An arginine projects from a helix of the target, a bacterial UPF0033 domain-containing protein, beside a largely nonpolar surface that a nanobody is modelled to cover. Every structure and binding effect described here is computed, and none is measured.

Target sequence: MSTQSLQAPALTLDLKGLLCPMPIVKIAQAIKKVNVGDMVEATATDPGVLADIPAWARTSGNEVVTLERQDKLIRFVVRRLK

Starting nanobody: DVQLVESGGGLVQAGGSLRLSCAASGFTTPILYSYWGRQAPGKGREWVSGIEPETGIAAYASSVKGRFTISRDNAKNTLYLQMNNLKPEDTALYYCAKLVDYDTGETYWGQGTQVTVSS

Folding the sequences together gives this model.
């Protein structure tokens, strides 16, 4: 079940067509542009994001709020924690 | 000098197995993420499998899940891909990649090793 957020994302990125590692790079750069507690939403098509985004979150100390795939489209939301 | 050298490719009959290796040397910073990709003739690059070196957490593309296993030996600086039950559609140049900086996207790539699966 998807969890609804109580706040809207501060940024929304379209990462469709980008290949690993570019989606994770774009997320890492975007997270620096938002405040702690803010969320960044993104859409992607490279299935590698299903693995790299959680790995990035673990290494950077940020949170994966949602990570969903529907066919080729992957939508995820990350929250800046520090 | 950073080097990634793949080996283990070759010609194999459908249903067969191969084990790819990626030997790494010369890294002076931690490797944050390691993965295998492949590129078939006339097609774009496809992510196959990745592993986080510190945790050993692995992930797979749906097309290879259950047939391929990624692993690493941190002491030998070597990444592996065990490929079982190979299919003609697995034919591709397989390359390893190692990401060292999430902010810049700094990634090192091997030259690749050819895997050809005949029917």
């Amino acid at each position: 079940m998807s969890t609804q957020s109580l706040q809207a994302p501060a940024l929304t990125l379209d990462l469709k067509g980008l290949l690993c590692p570019m989606p994770i790079v774009k997320i890492a750069q975007a997270i620096k542009k938002v405040n702690v507690g803010d969320m960044v939403e993104a859409t992607a098509t490279d299935p590698g994001v299903l693995a790299d985004i959680p790995a990035w979150a673990r290494t950077s100390g940020n949170e994966v709020v949602t990570l969903e795939r529907q066919d080729k489209l992957i939508r995820f939301v990350v929250r800046r924690l520090k | 000098d950073v080097q990634l050298v793949e080996s283990g490719g070759g010609l194999v009959q459908a249903g067969g197995s191969l084990r790819l290796s990626c030997a790494a040397s010369g890294f002076t910073t931690p490797i944050l993420y390691s993965y295998w990709g492949r590129q078939a003739p006339g097609k774009g690059r496809e992510w196959v499998s990745g592993i986080e070196p510190e945790t050993g957490i692995a992930a797979y593309a749906s097309s290879v899940k259950g047939r391929f296993t990624i692993s690493r030996d941190n002491a030998k600086n070597t990444l592996y891909l065990q490929m079982n039950n190979l299919k003609p559609e697995d034919t591709a140049l397989y390359y390893c990649a190692k990401l060292v900086d999430y902010d810049t996207g700094e990634t090192y790539w091997g030259q690749g090793t050819q895997v050809t699966v005949s029917s």

Numbering runs sequentially along each chain. In the starting design, the first incumbent, binder E52 forms a salt bridge with that arginine, target R58. In CDR3, Y102 rests against target I24, W56 and T59, while D103 pairs with target K32. Framework W47 covers target C20, P47, G48 and A51.

## Design 1

I57K+V100L probably impairs binding severely. Binder I57 lies against target R58, whereas V100 has no steady partner. The variant cannot be placed reliably, so repulsion between lysine and arginine is only a plausible explanation.

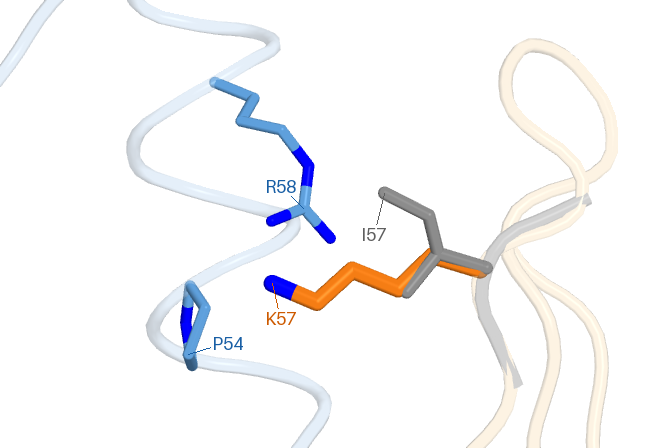
I57K near target P54 and R58, overlaid on the incumbent pose, with the old side chain gray, the new orange and target residues blue. Throughout, dashed lines are the polar contacts of just the one model drawn; only those that persist from model to model count as bonds in the text.

## Design 2

Y102K+D103S is predicted to weaken binding greatly. The substitutions remove both the ring facing target I24 and W56 and the carboxylate paired with target K32. No dependable complex emerges, perhaps because lysine suits that nonpolar patch poorly.

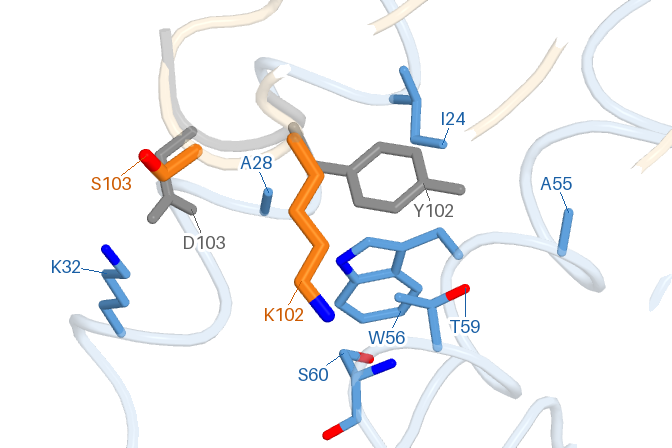
Y102K+D103S overlaid on the incumbent pose, near target I24, K32, W56 and T59.

## Design 3

If the binder takes on E52D+A59V+Y102W, its engagement will likely be enhanced, and this design becomes the incumbent. Binder W102 keeps target I24 and W56, adds A55 and hydrogen-bonds to T59, as befits a broad ring bearing an NH. Binder V59 reaches target L50 as well as A51.

The shorter binder D52 gives up target A55 and T59 but retains the salt bridge to R58. That arginine now also pairs with binder E54 and contacts binder T55, leaving I57. No single substitution can be credited.

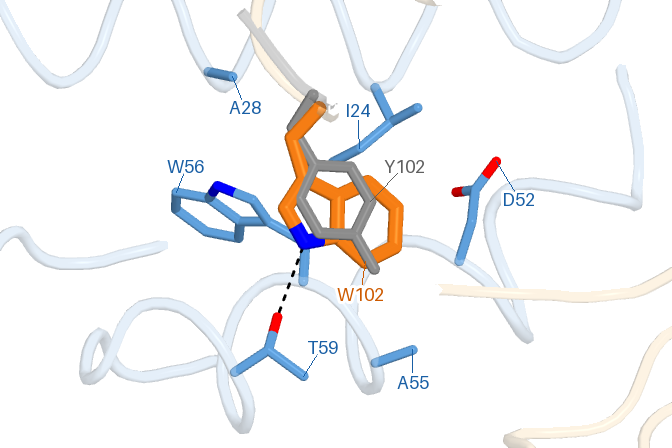
Y102W among target I24, A55, W56 and T59.

## Design 4

Y35W+T55R+L99Y probably causes a large loss of binding. Binder W35 still meets target C20, and Y99 adds target I24 and a hydrogen bond to target D52. However, binder R55 brings a like charge close to target R58, W47 loses target C20 and A51, and D103 loses its backbone bond to target Q29. These costs appear to outweigh the new contacts.

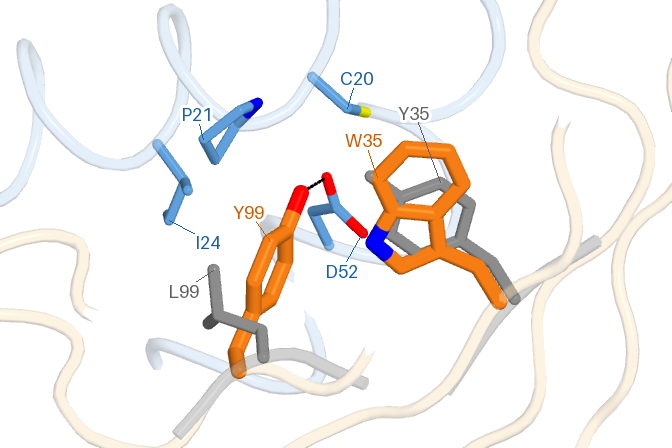
L99Y+Y35W beside target C20, P21, I24 and D52.

## Design 5

W102F+G105V sharply weakens modelled binding. Phenylalanine cannot reproduce the tryptophan's hydrogen bond to target T59, and valine adds bulk where glycine grazes target P21 and V25. Either could matter, but the variant's placement is uncertain.

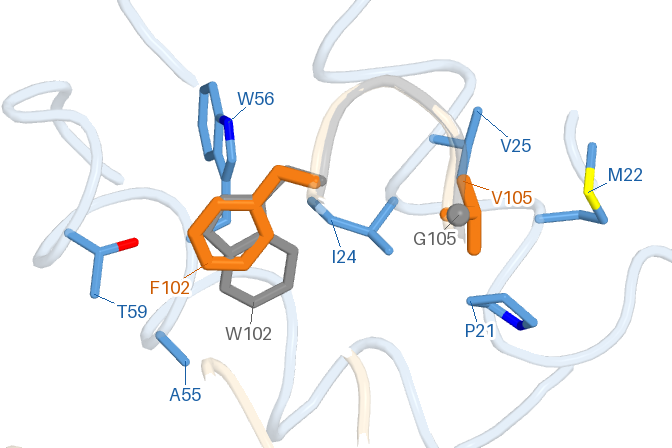
W102F+G105V overlaid on the incumbent pose, near target P21, V25, W56 and T59.

## Design 6

With L99D+D103R, engagement will likely be badly impaired. A charge replaces the leucine lying on target P21, and arginine replaces the acidic partner of target K32. Charge burial and repulsion are reasonable suspects, though no reliable pose supports them.

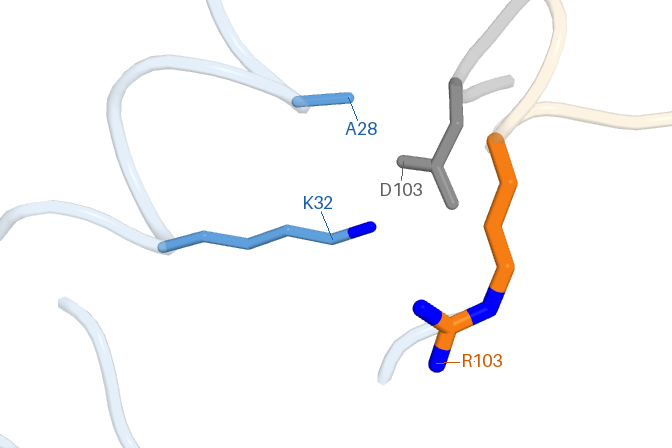
D103R overlaid on the incumbent pose, near target A28 and K32.

## Design 7

Y35N+D103K probably impairs binding heavily. The binder gives up the ring that touches target C20 and again presents a positive charge toward target K32. Repulsion may contribute, but the new contacts cannot be assigned.

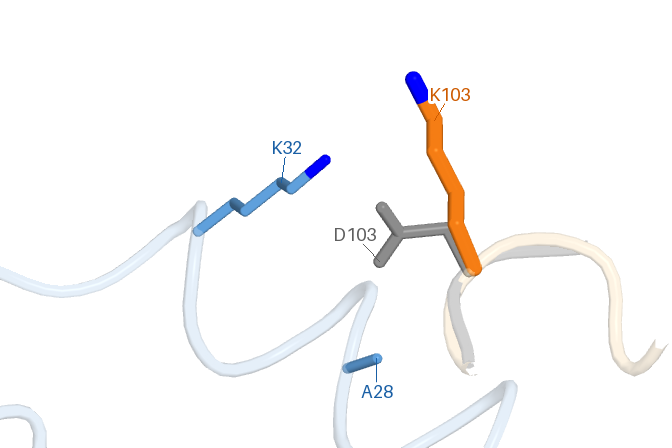
D103K beside target A28 and K32.

## Design 8

D52N+G105L is expected to weaken binding drastically. Asparagine lacks the charge that pairs with target R58, while leucine may crowd target P21 and V25 or restrict a loop shape that glycine permits. The model settles on no clear arrangement.

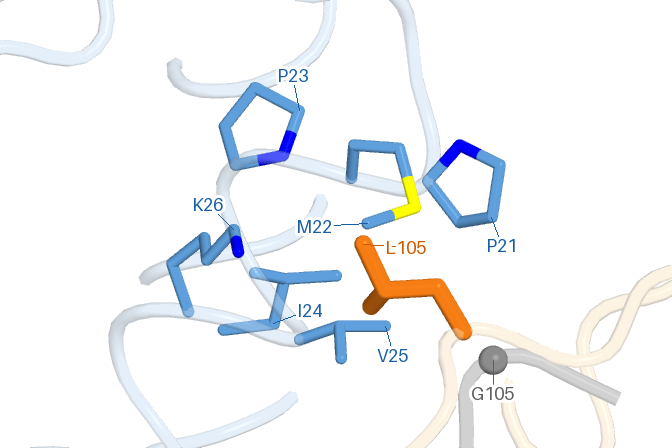
G105L overlaid on the incumbent pose, along target P21 through K26.

## Design 9

If the binder adopts Y33F+D52S, engagement will likely be far poorer. Binder Y33, which lies on target A51, D52 and A55, loses only its hydroxyl, whereas serine cannot form the salt bridge to target R58. The resulting complex is too uncertain to interpret.

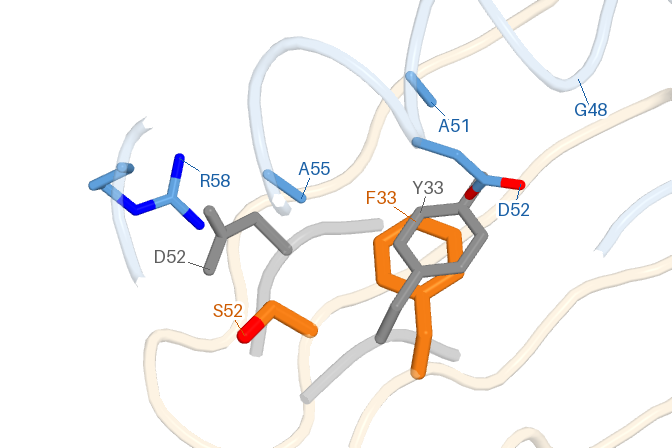
Y33F+D52S near target A51, D52, A55 and R58.

## Design 10

Y33F+D52E probably makes little difference to binding, and the incumbent stays. Binder F33 keeps target A51 and D52, while E52 touches target A55 and preserves the bridge to R58. This design differs from the previous one only at binder position 52, so glutamate is strongly preferred to serine here, presumably for its charge and reach.

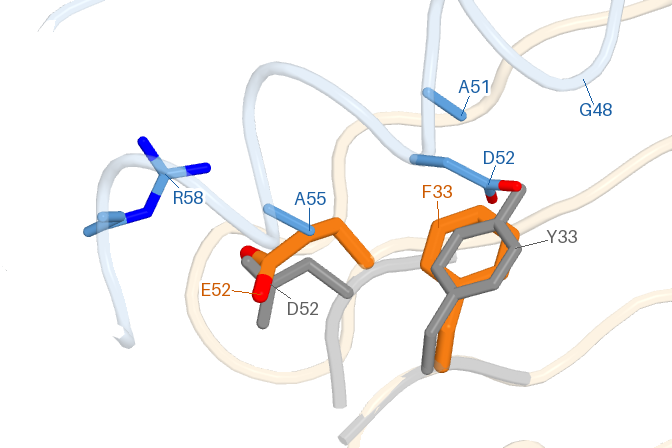
Y33F+D52E near target A51, D52, A55 and R58.

## Design 11

D52E+T55E weakens predicted binding. Binder E52 maintains its salt bridge, but E55 only brushes target R58, against which threonine had rested, and framework R45 loses target L19. Since E52 is tolerated in design 10, T55E is the likelier cause. Another acid near an arginine need not pair with it.

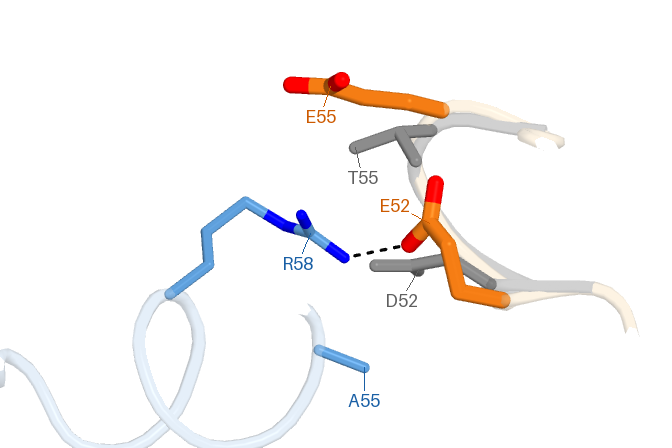
D52E+T55E beside target A55 and R58.

## Design 12

With Y33H+Y35A+T55L, engagement will likely be severely reduced. Both CDR1 tyrosines shrink, offering less surface to target C20, A51, D52 and A55, and leucine replaces a small polar neighbour of target R58. Without a trustworthy pose, the cause remains open.

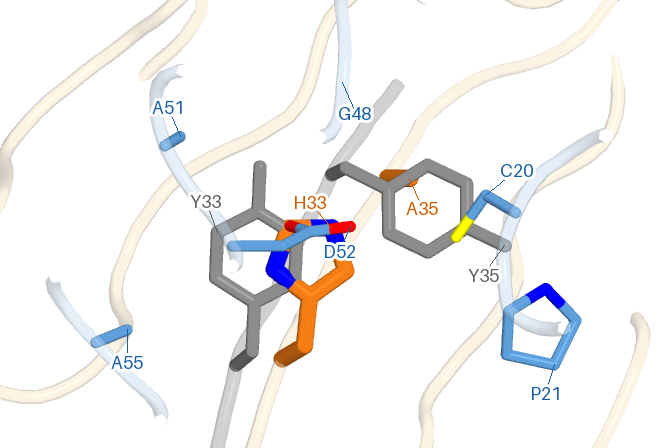
Y33H+Y35A near target C20, P21, A51 and D52.

## Design 13

D52H+W102Y probably impairs binding greatly. Histidine removes an acid facing target R58, and tyrosine offers a smaller ring to target I24 and W56. No convincing complex is obtained. The starting design accommodates Y102, which casts suspicion on histidine or the combination.

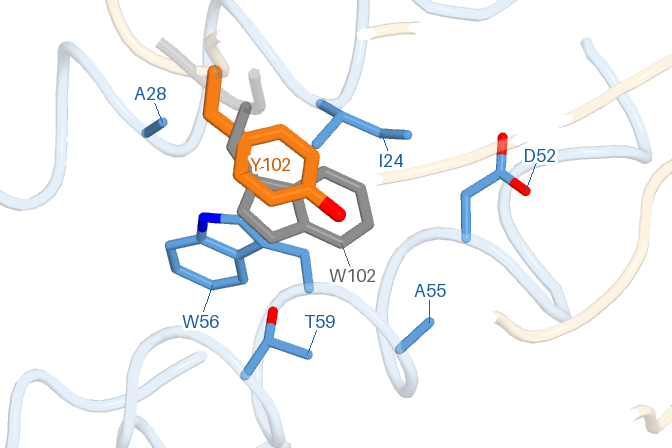
W102Y among target I24, A55, W56 and T59.

## Design 14

D52Y+D103A strengthens computed binding and becomes the incumbent. The pose shifts, and binder Y52 trades the bridge to target R58 for a hydrogen bond to target D52 and packing against A55, W56 and T59. Binder A103 cannot pair with target K32 but keeps the backbone bond to Q29.

Binder Y33 also hydrogen-bonds to target D52, and both CDR1 tyrosines reach target P21, while R45 leaves target L19. The new packing and hydrogen bonds may compensate for the lost salt bridges.

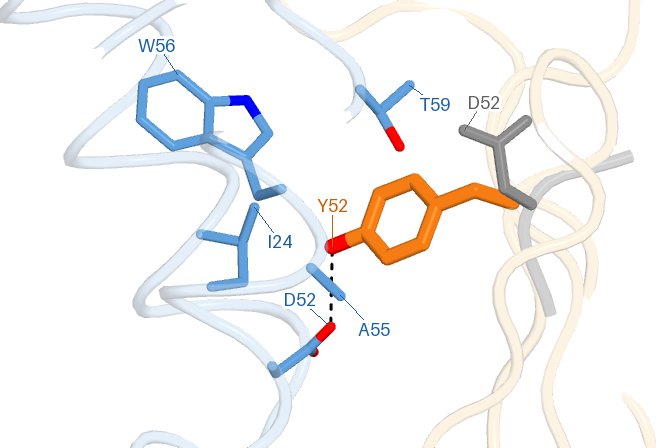
D52Y near target D52, A55, W56 and T59, with the old binder overlaid on the new pose.

## Design 15

If the binder takes on Y33S+Y52D, engagement will likely be enhanced, giving a new incumbent that retains A103. Binder S33 sheds the ring's packing but still hydrogen-bonds to target D52, and binder D52 restores the bridge to target R58. The pose shifts again: framework R45 regains target L19 and W47 gains target P47 and A51, while binder E54 and T55 leave target T59. The smaller side chains may let the framework settle closer.

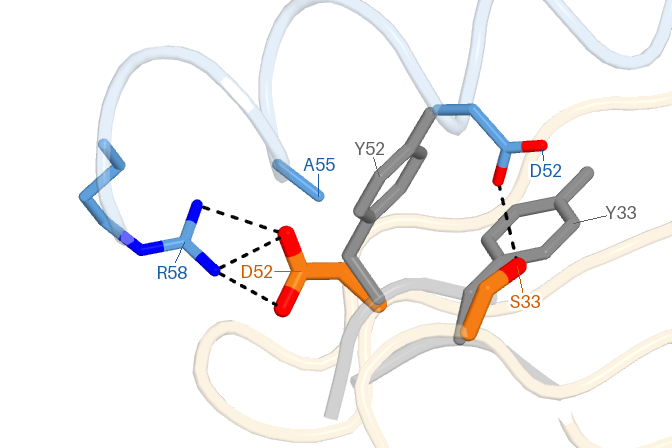
Y52D+Y33S near target D52, A55 and R58, with the old binder overlaid on the new pose.

## Design 16

S33R+D52E+T104F probably makes binding much weaker. Binder R33 forms a salt bridge with target D52, E52 holds target R58, and F104, like threonine before it, only skims target V25. Yet binder W47 loses target C20 and A51 while gaining D46. The long arginine may displace the framework, although it is not tested alone.

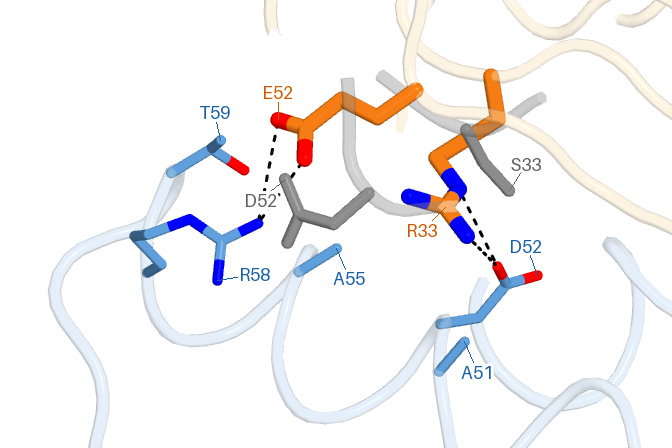
S33R+D52E near target A51, D52, A55 and R58.

## Design 17

D52N+W102Y is predicted to weaken binding markedly. Binder N52 loses the bridge to target R58 and scarcely reaches A51 and A55. Binder Y102 keeps target I24 and W56 but forfeits D52, A55 and the hydrogen bond to T59. The backbone bond to target Q29 also disappears, suggesting that both CDR2 and CDR3 loosen.

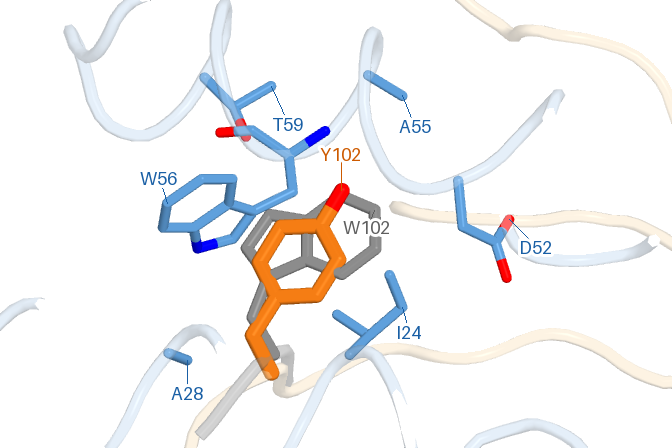
W102Y near target I24, D52, A55, W56 and T59.

## Design 18

With Y35L+W102M+A103L, engagement will likely be greatly impaired. Binder Y35 only grazes the target and A103 binds through its backbone, so exchanging the extensively packed tryptophan for flexible methionine seems the largest sacrifice. No well-defined pose is available to check this.

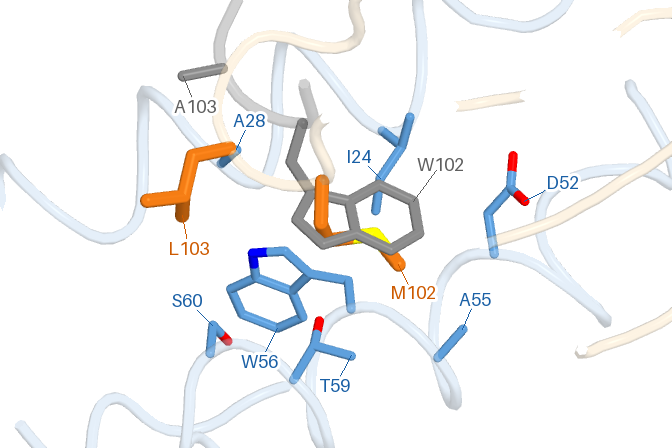
W102M+A103L overlaid on the incumbent pose, near target I24, A28, W56 and T59.

## Preferences of the site

Design 15 ranks best overall, with predicted binding far better than the start, from which it differs by Y33S+E52D+A59V+Y102W+D103A.

Final sequence: DVQLVESGGGLVQAGGSLRLSCAASGFTTPILSSYWGRQAPGKGREWVSGIDPETGIAVYASSVKGRFTISRDNAKNTLYLQMNNLKPEDTALYYCAKLVDWATGETYWGQGTQVTVSS

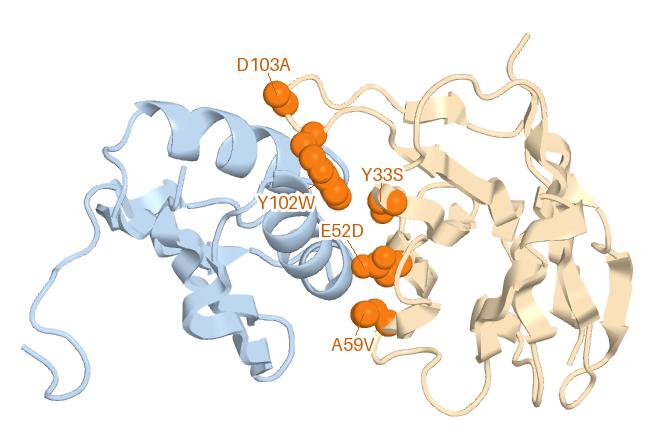
The final complex, with the target pale blue, the binder pale orange and side chains that differ from the start as orange spheres.

Because substitutions come in groups, preferences at single positions are inferences. The predictions favor tryptophan at binder position 102, spanning target I24, D52, A55 and W56 and hydrogen-bonding to T59. They favor an acid at binder position 52 facing target R58, supported by binder E54 and T55, although tyrosine offers an alternative in a shifted pose.

Serine suffices at binder position 33 to hydrogen-bond to target D52, and alanine at 103 preserves the backbone bond to target Q29. Nonpolar V59 suits target L50 and A51, while framework R45 and W47 cover target L19, C20, P47, G48 and A51.

The predictions disfavor designs that place positive charge near target R58 or K32, enlarge binder G105, or carry asparagine, serine or histidine at binder position 52. They also disfavor replacing binder W102, and adding bulky side chains whose new contacts come at the expense of the packing around binder W47.